# A nanobody against TcrA

The target was the transcriptional regulatory protein TcrA from Planctomycetia.

Target sequence: MTQIFSPSTLLLVDDEPHIVSLLSTLIKRSFSDRIRLEVMTDPRQALARIEEGGLDILLTDLQMPLVSGLDLLRAARRRSIATEVIFLTGQSTQEALLEALENGASDYLLKPVNDHQQFVELIEQYHARQNRWRQALGDTWRRRKAPSETAL

Starting nanobody, numbered sequentially along the chain: QVQLVESGGGSVQAGGSLRLSCAASGTTSGIRTFGWFRQAPGKEREGVAALLSRFGRTYYADSVKGRFTVSLDNAKNTVYLQMNSLKPEDTALYYCAAMVGYSKDPLDPRYYDYWGQGTQVTVSA

Folding the sequences together gives this model.
């Protein structure tokens, strides 16, 4: 098996039109159908979407009123250890970023996103990690469900 | 595609010191976290130390706190584990590992994407 087989579902949460437009264009251009992109500007709607499951990558603004990026991170982690959570931030203290990472965030990006190639490479790395997680979980279930020696 | 090569293992008497090195090469963009792990015969692999390269933040297993120090030389792309006050219980095969991005538990080997082949550390009484 040499092929990445499932598209990643990516949720982008940010209400800044220029950020949404730029990042949406970069993702669609670079990944086509390998990534299914969903965009939300209301963090309460994003929270509900996360609780539905099936999310592989969450790319979200860190600082939002009422429902923060950290609240979205916690919701994503209740659903899956494998969901990659990447924060978009205009400015934040090192302590706030370290707190997010210690709560399970996968990475962060500073706004504005000036290096488009670096952004695409980062998304590619997290898309690839999703396939490793999917493979590892499948191997575990196969071993538990199929005691046949010919299946290995 | 990242290659990790450990060195610096060996035999030492209890109370002694060793410094392990881990040279990283290949496509290291996206690597944010380095870890040291160890495995003694008949035991599971366990996290020893980790370093978040962007922040310089370090993490240690309780059994090694105050005795071991992890560090990174960016110019040489090399991670070190300085091991002081070694005990016979530190005897193990030591592995360097690297991960894309970060995790909630930097000492959990399941999050690490790349692994070295290991270097043996033996501590005699």
């Amino acid at each position: 098996m040499t092929q990445i087989f499932s598209p990643s579902t990516l949720l982008l949460v940010d209400d800044e039109p220029h950020i949404v437009s730029l990042l949406s264009t970069l993702i669609k251009r670079s990944f086509s159908d390998r990534i299914r992109l969903e965009v939300m500007t209301d963090p309460r709607q994003a929270l509900a979407r996360i609780e539905e499951g099936g999310l592989d990558i969450l790319l979200t603004d860190l600082q939002m009123p009422l429902v923060s990026g950290l609240d979205l991170l916690r919701a994503a982690r209740r659903r899956s250890i494998a969901t990659e959570v990447i924060f978009l931030t205009g400015q934040s203290t090192q302590e706030a970023l370290l707190e997010a990472l210690e709560n399970g965030a996968s990475d962060y990006l500073l706004k504005p996103v000036n290096d488009h190639q670096q952004f695409v490479e980062l998304i590619e790395q997290y898309h690839a990690r999703q396939n490793r997680w999917r493979q590892a979980l499948g191997d575990t279930w196969r071993r538990r469900k199929a005691p046949s020696e010919t299946a290995l | 595609q990242v290659q990790l090569v450990e060195s610096g293992g060996g035999s030492v008497q209890a109370g002694g010191s060793l410094r392990l090195s881990c040279a990283a090469s290949g496509t290291t963009s996206g690597i944010r976290t380095f870890g040291w792990f160890r495995q003694a015969p008949g035991k599971e692999r366990e996290g020893v130390a980790a370093l978040l390269s962007r922040f310089g933040r370090t993490y240690y297993a309780d059994s090694v706190k105050g005795r071991f120090t992890v560090s990174l030389d960016n110019a040489k792309n090399t991670v070190y584990l300085q091991m002081n006050s070694l005990k016979p219980e530190d005897t193990a095969l030591y592995y360097c590992a690297a991960m894309v991005g970060y995790s909630k538990d930097p000492l959990d080997p399941r999050y690490y994407d790349y692994w070295g082949q290991g270097t043996q550390v033996t501590v005699s009484a």

Every structure and every effect on binding here came from a prediction, and none was measured.

## The CDR loops and the target's S106–Y108 stretch

We began in the binder's CDR3, with G to E at position 101. In simulations of the complex, this candidate was predicted to bind less favorably than the starting design, which remained the parent sequence. The glycine had only grazed the target's S106 and Y126, and with glutamate the model could not place the binder reliably. Perhaps there was little room for a side chain here.

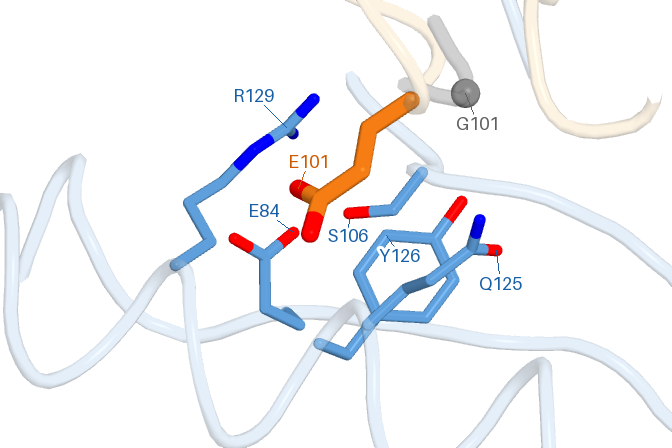
G to E at binder position 101, laid onto the parent's pose near the target's S106, Y126 and R129, with the old side chain gray, the new one orange and target residues blue. Each close-up shows one of several predicted models, with close polar atoms joined by dashes; the text goes by what most predictions agree on, which may be fewer bonds.

Next came F to V at position 55 in CDR2, with R to V at position 110 in CDR3. As far as predicted binding went, the pair was neutral, and the parent sequence stayed. The phenylalanine had covered the target's Q94, L97, L98, L101 and Y108, while the smaller valine reached just L98 and L101. Elsewhere, the binder's V110 gained a backbone hydrogen bond to the target's R132, and its R54 settled against the target's Y108. Gains and losses may have cancelled.

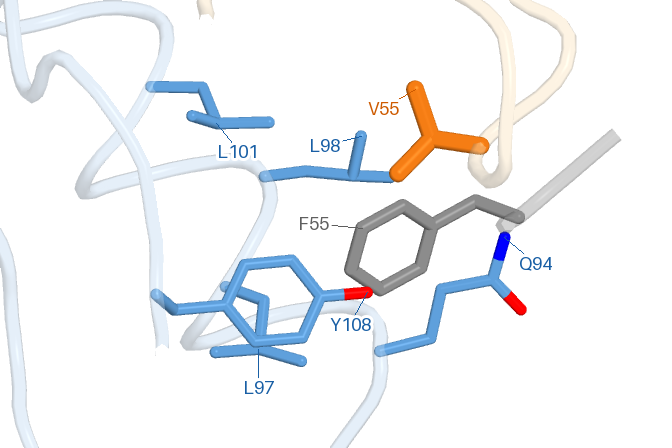
F to V at binder position 55, with the target's Q94, L97, L98, L101 and Y108.

With R to K at position 32 in CDR1, the predicted affinity rose, and this candidate became the parent sequence. Lysine kept the salt bridge to the target's D107 and also lay snugly against that residue, while the binder's R54 gained a hydrogen bond to the target's Y108. The slimmer positive side chain apparently fitted this strand better.

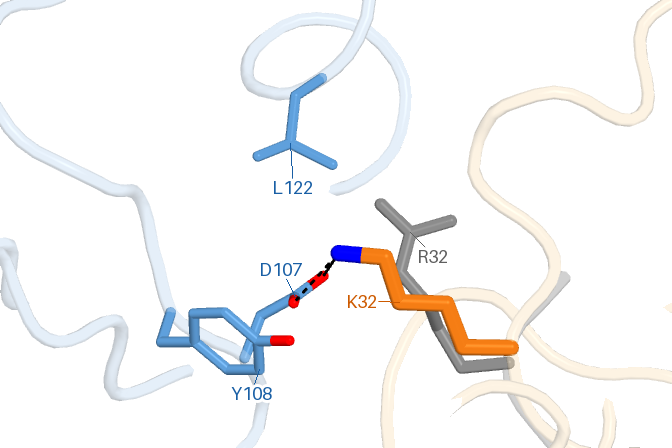
R to K at binder position 32, with the target's D107, Y108 and L122.

Now take two CDR2 edits, R to Y at position 54 and R to K at position 57. Relative to the parent sequence, they made the modelled interaction neither stronger nor weaker, and were not kept. Tyrosine gave up the hydrogen bond and close contact with the target's Y108. Lysine, though, formed a salt bridge with the target's E102, where this parent's R57 had merely brushed L98. That looked like an even trade.

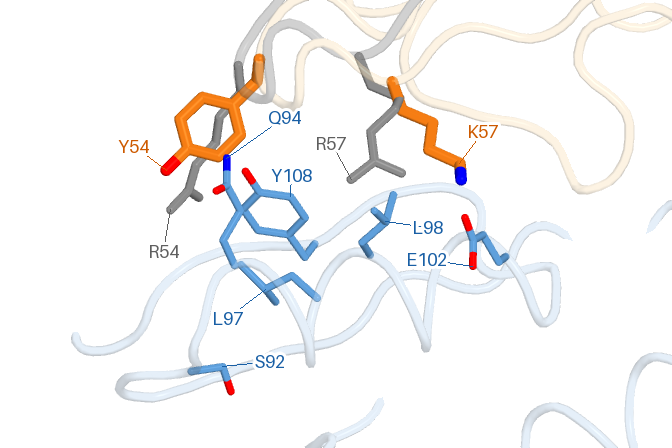
R to Y at binder position 54 and R to K at 57, with the target's Q94, L98, E102 and Y108.

## CDR3 and the target's L101–S106 turn

Back in CDR3, the edit was K to D at position 104. The candidate was predicted to bind far less favorably than the parent sequence and was dropped. Lysine had only skimmed the target's L101, E102 and G104, yet with aspartate no dependable complex emerged. A negative charge so near the target's E102 was a plausible cause.

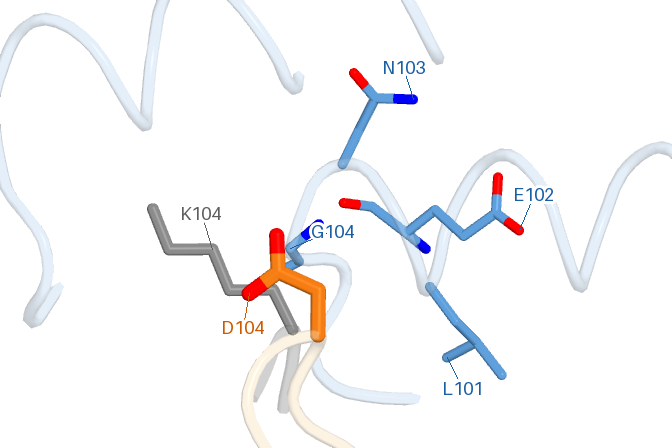
K to D at binder position 104, laid onto the parent's pose beside the target's L101, E102, N103 and G104.

Then came Y to M at position 102. For predicted binding this was beneficial, and it gave us a new parent sequence. Methionine preserved the backbone-to-backbone hydrogen bond with the target's S106 and the contacts with L101 and D107, and it added A105. The binder's K32, L52 and K104 also gained contacts, although its D113 lost some packing against the target's R132. A flexible hydrophobic chain may have let the loops seat more closely than the ring had.

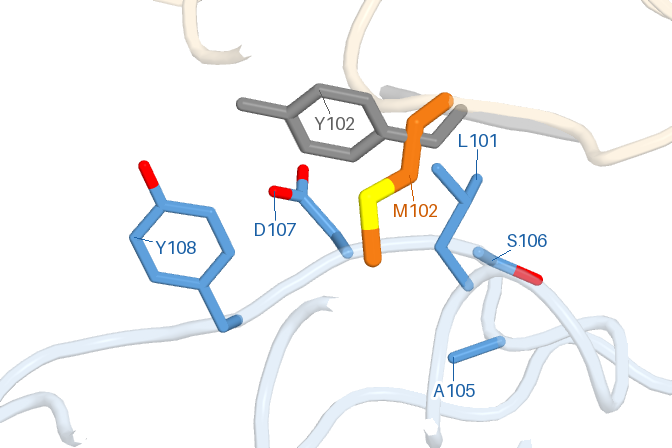
Y to M at binder position 102, with the target's L101, A105, S106, D107 and Y108.

When CDR2 was modified through F to M at position 55 and Y to I at position 59, the computed affinity fell, so the parent sequence stood. M55 still lay against the target's three leucines, L97, L98 and L101, and made a backbone hydrogen bond to Q94. The binder's I59 lost the tyrosine's faint touch on the target's L101. Some contacts appeared elsewhere, but the binder's R54 lost its hydrogen bond to the target's Y108, and its K104 and R110 drew away from the target's G104 and W133. Neither edit could be blamed individually.

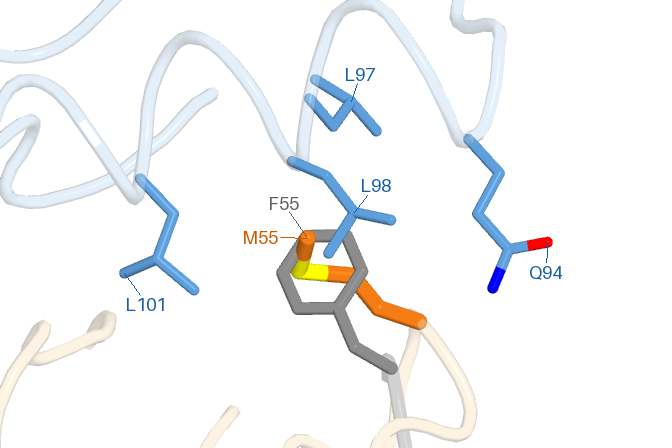
F to M at binder position 55, with the target's Q94, L97, L98 and L101.

Relative to the parent sequence, K to H at position 104 made the predicted interaction weaker, and it was set aside. Lysine had rested against the target's G104, which histidine hardly reached. The binder's L52 and F55 also lost contact with the target's L101, and its M102 with A105. A shorter, mostly uncharged side chain seemed to hold this region less well.

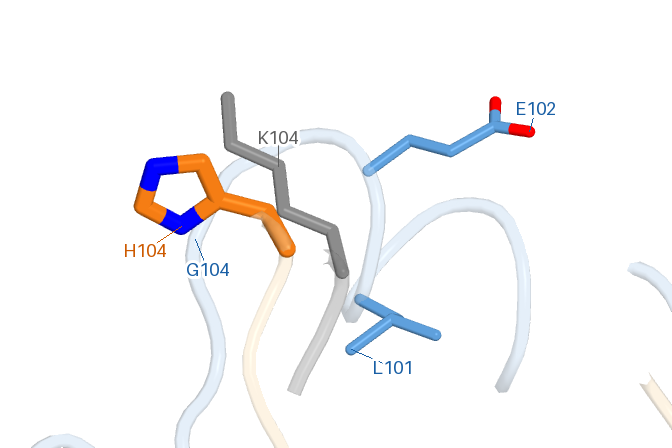
K to H at binder position 104, with the target's L101, E102 and G104.

The following candidate combined S to H at position 29 in CDR1 with K to R at position 104. In simulations it was predicted to bind more favorably, and it took over as the parent sequence. H29 lay against the target's Q118, where serine had offered a hydrogen bond. R104 spread across the target's E102, N103 and G104, despite the like charge of the target's R77 nearby. That fitted a preference for a long, positive side chain at 104, though the two edits shared the credit.

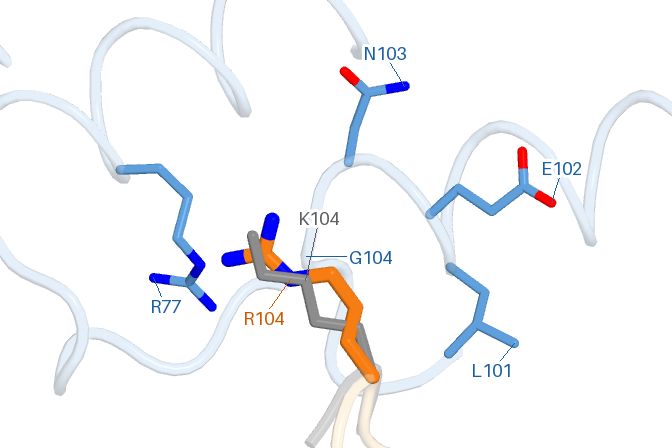
K to R at binder position 104, with the target's R77, L101, E102, N103 and G104.

## Around the target's E102 and S106

What about R to M at position 57? For modelled binding it was severely detrimental, and the parent sequence was retained. Arginine had formed a salt bridge with the target's E102, and with methionine the model found no convincing arrangement. Since methionine is also long, and lysine had been tolerated in a paired edit, the missing charge was the likely reason.

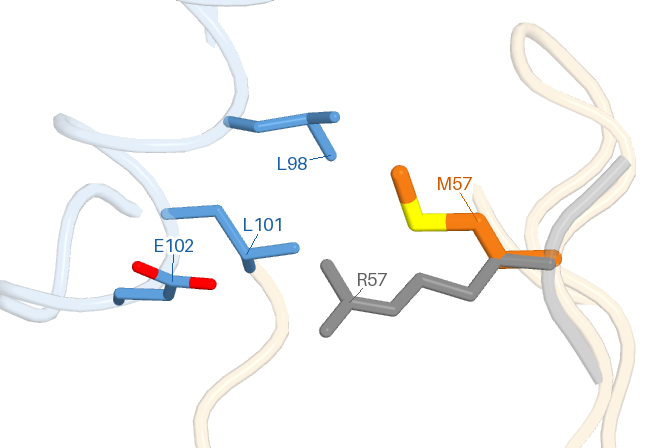
R to M at binder position 57, laid onto the parent's pose near the target's L98, L101 and E102.

With Y to R at position 59 and G to R at position 101, the predicted affinity fell steeply, and both edits were discarded. The tyrosine had been at the fringe of the target's L101, and the glycine close to S106, D107 and Y126. The candidate could not be docked with any certainty. Both charges had now fared poorly at binder position 101, which suggested crowding, although the edit at 59 may have contributed.

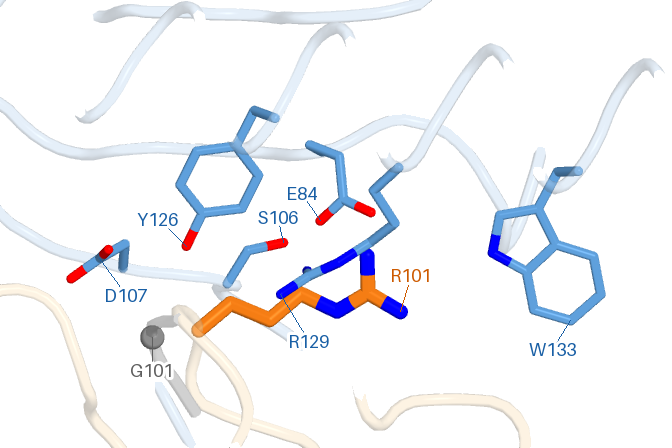
G to R at binder position 101, laid onto the parent's pose among the target's S106, D107, Y126 and R129.

G to R at position 101 then appeared with R to S at position 57. Relative to the parent sequence, the computed interaction was far weaker, and the candidate went no further. It had no trustworthy pose. Serine could not replace the salt bridge to the target's E102, and arginine again added bulk at the glycine site, so either might have been enough.

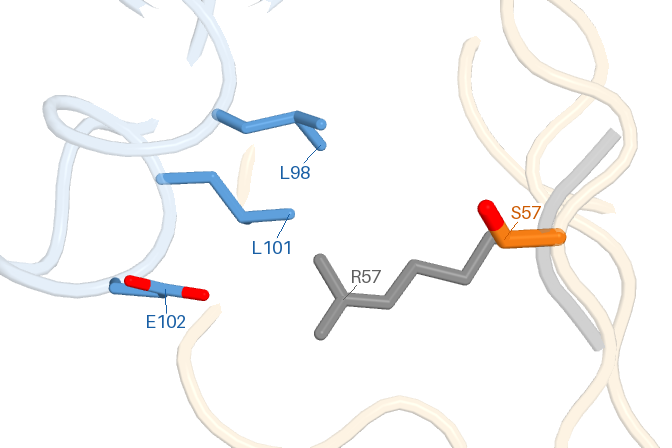
R to S at binder position 57, laid onto the parent's pose near the target's L98, L101 and E102.

Next were R to W at position 54 and M to R at position 102. The candidate was computed to bind much less favorably, leaving the parent sequence in place. The binder's R54 had hydrogen-bonded to the target's Y108, while its M102 had nestled against the target's L101, D107 and Y108. No reliable complex formed. A charge may have suited the methionine's partly hydrophobic site poorly, but the tryptophan's part could not be separated.

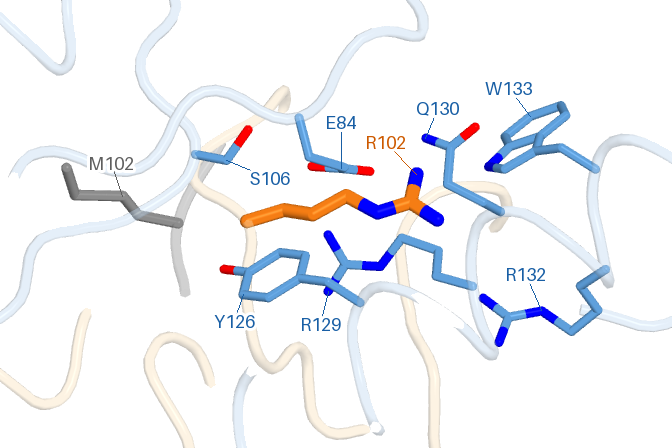
M to R at binder position 102, laid onto the parent's pose with the target's S106, Y126, R129 and R132.

## CDR2 and the target's leucine-bearing helix

As far as predicted binding went, G to D at position 56 was neutral, and it was not carried forward. Neither residue made lasting contact with the target, which probably explained the tolerance. The neighboring F55 of the binder lost its contact with the target's Q94 at no evident cost.

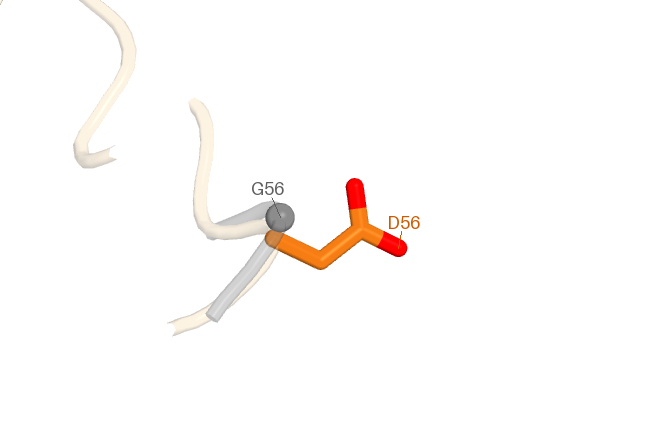
G to D at binder position 56, with no target residue close enough to be drawn.

When the binder was modified through F to N at position 55 and R to G at position 57, its modelled affinity dropped sharply, and the parent sequence held. The pair put a polar side chain opposite the target's L97 and L98 and removed the salt bridge to E102. The model could no longer settle on a pose. Losing the binder's R57 alone had done as much, so this told us little about asparagine.

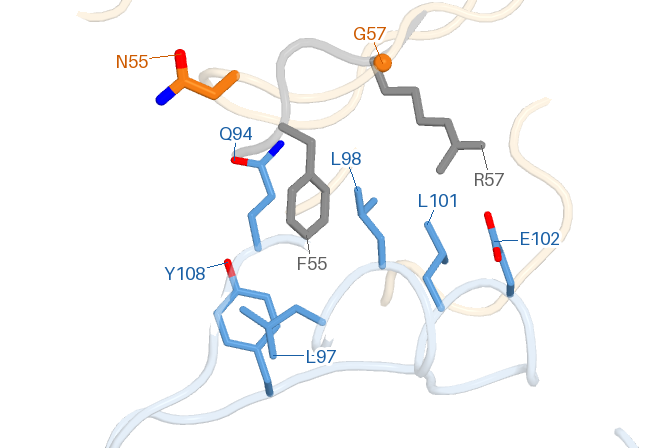
F to N at binder position 55 and R to G at 57, laid onto the parent's pose near the target's L97, L98, L101 and E102.

Then came F to I at position 55, with S to T at position 103 in CDR3. Together they made the predicted interaction stronger, and the candidate became the parent sequence. Isoleucine contacted the target's L97, L98 and L101, where phenylalanine had reached Q94, L97 and L98. Threonine, like serine, only grazed L101. The binder's T27 gained a backbone hydrogen bond to the target's Q125 and its R104 reached L101, while its R54 lost the hydrogen bond to Y108 and its M102 the contact with D107. A branched aliphatic chain plausibly meshed well with the leucines, but neither edit was tested alone.

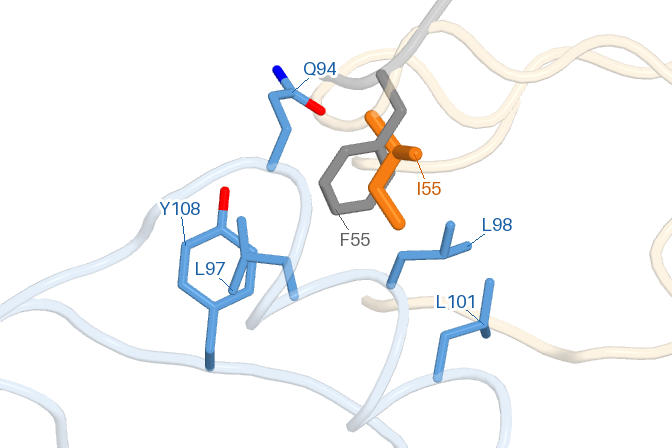
F to I at binder position 55, with the target's Q94, L97, L98, L101 and Y108.

With R to G at position 54, the candidate was predicted to bind less favorably than the parent sequence and was not kept. Arginine had lain against the target's Y108, and glycine scarcely met it. Even without its hydrogen bond, the long side chain seemed to provide useful cover for that ring.

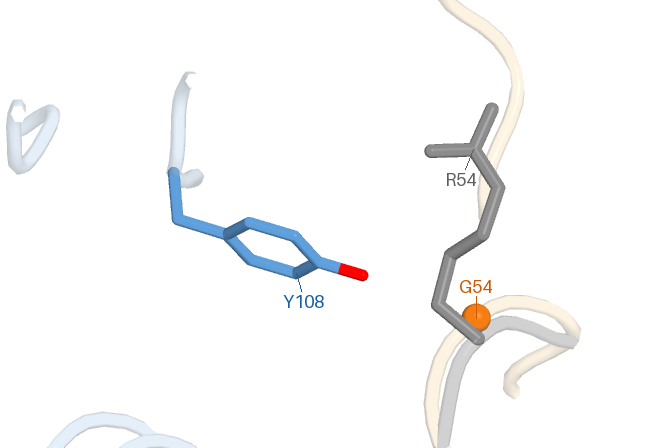
R to G at binder position 54, with the target's Y108.

## The interface as a whole

The best design carried six edits: S to H at position 29, R to K at 32, F to I at 55, Y to M at 102, S to T at 103 and K to R at 104. It was predicted to bind far better than the starting nanobody, with a confidently modelled interface.

Its sequence: QVQLVESGGGSVQAGGSLRLSCAASGTTHGIKTFGWFRQAPGKEREGVAALLSRIGRTYYADSVKGRFTVSLDNAKNTVYLQMNSLKPEDTALYYCAAMVGMTRDPLDPRYYDYWGQGTQVTVSA

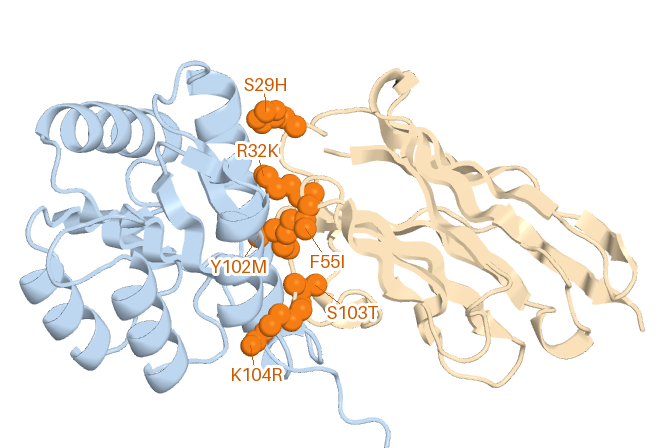
The final complex, with the target pale blue, the binder pale orange and the side chains that differ from the start as orange spheres.

So what did this target want? The predictions favored hydrophobic cover for its L97, L98 and L101, supplied by the binder's I55, L52 and M102, with M102 also pairing backbone to backbone with the target's S106. Around that patch they favored positive side chains: lysine at binder position 32 for the target's D107, arginine or possibly lysine at 57 for E102, and arginine at 104 beside E102. A substantial side chain at 54, here arginine, covered the target's Y108.

Along the target's Q118–R132 helix, the binder's H29 met Q118, and its T27 and Y114 hydrogen-bonded to Q125. Its V100 rested against L122, Q125 and Y126, and its D113 formed salt bridges with R129 and R132. Of these binder positions, only 29 was varied.

The predictions argued against removing the positive charge at binder position 57, placing aspartate or histidine at 104, or cutting 54 back to glycine. They also favored keeping glycine at 101 over a large, charged replacement.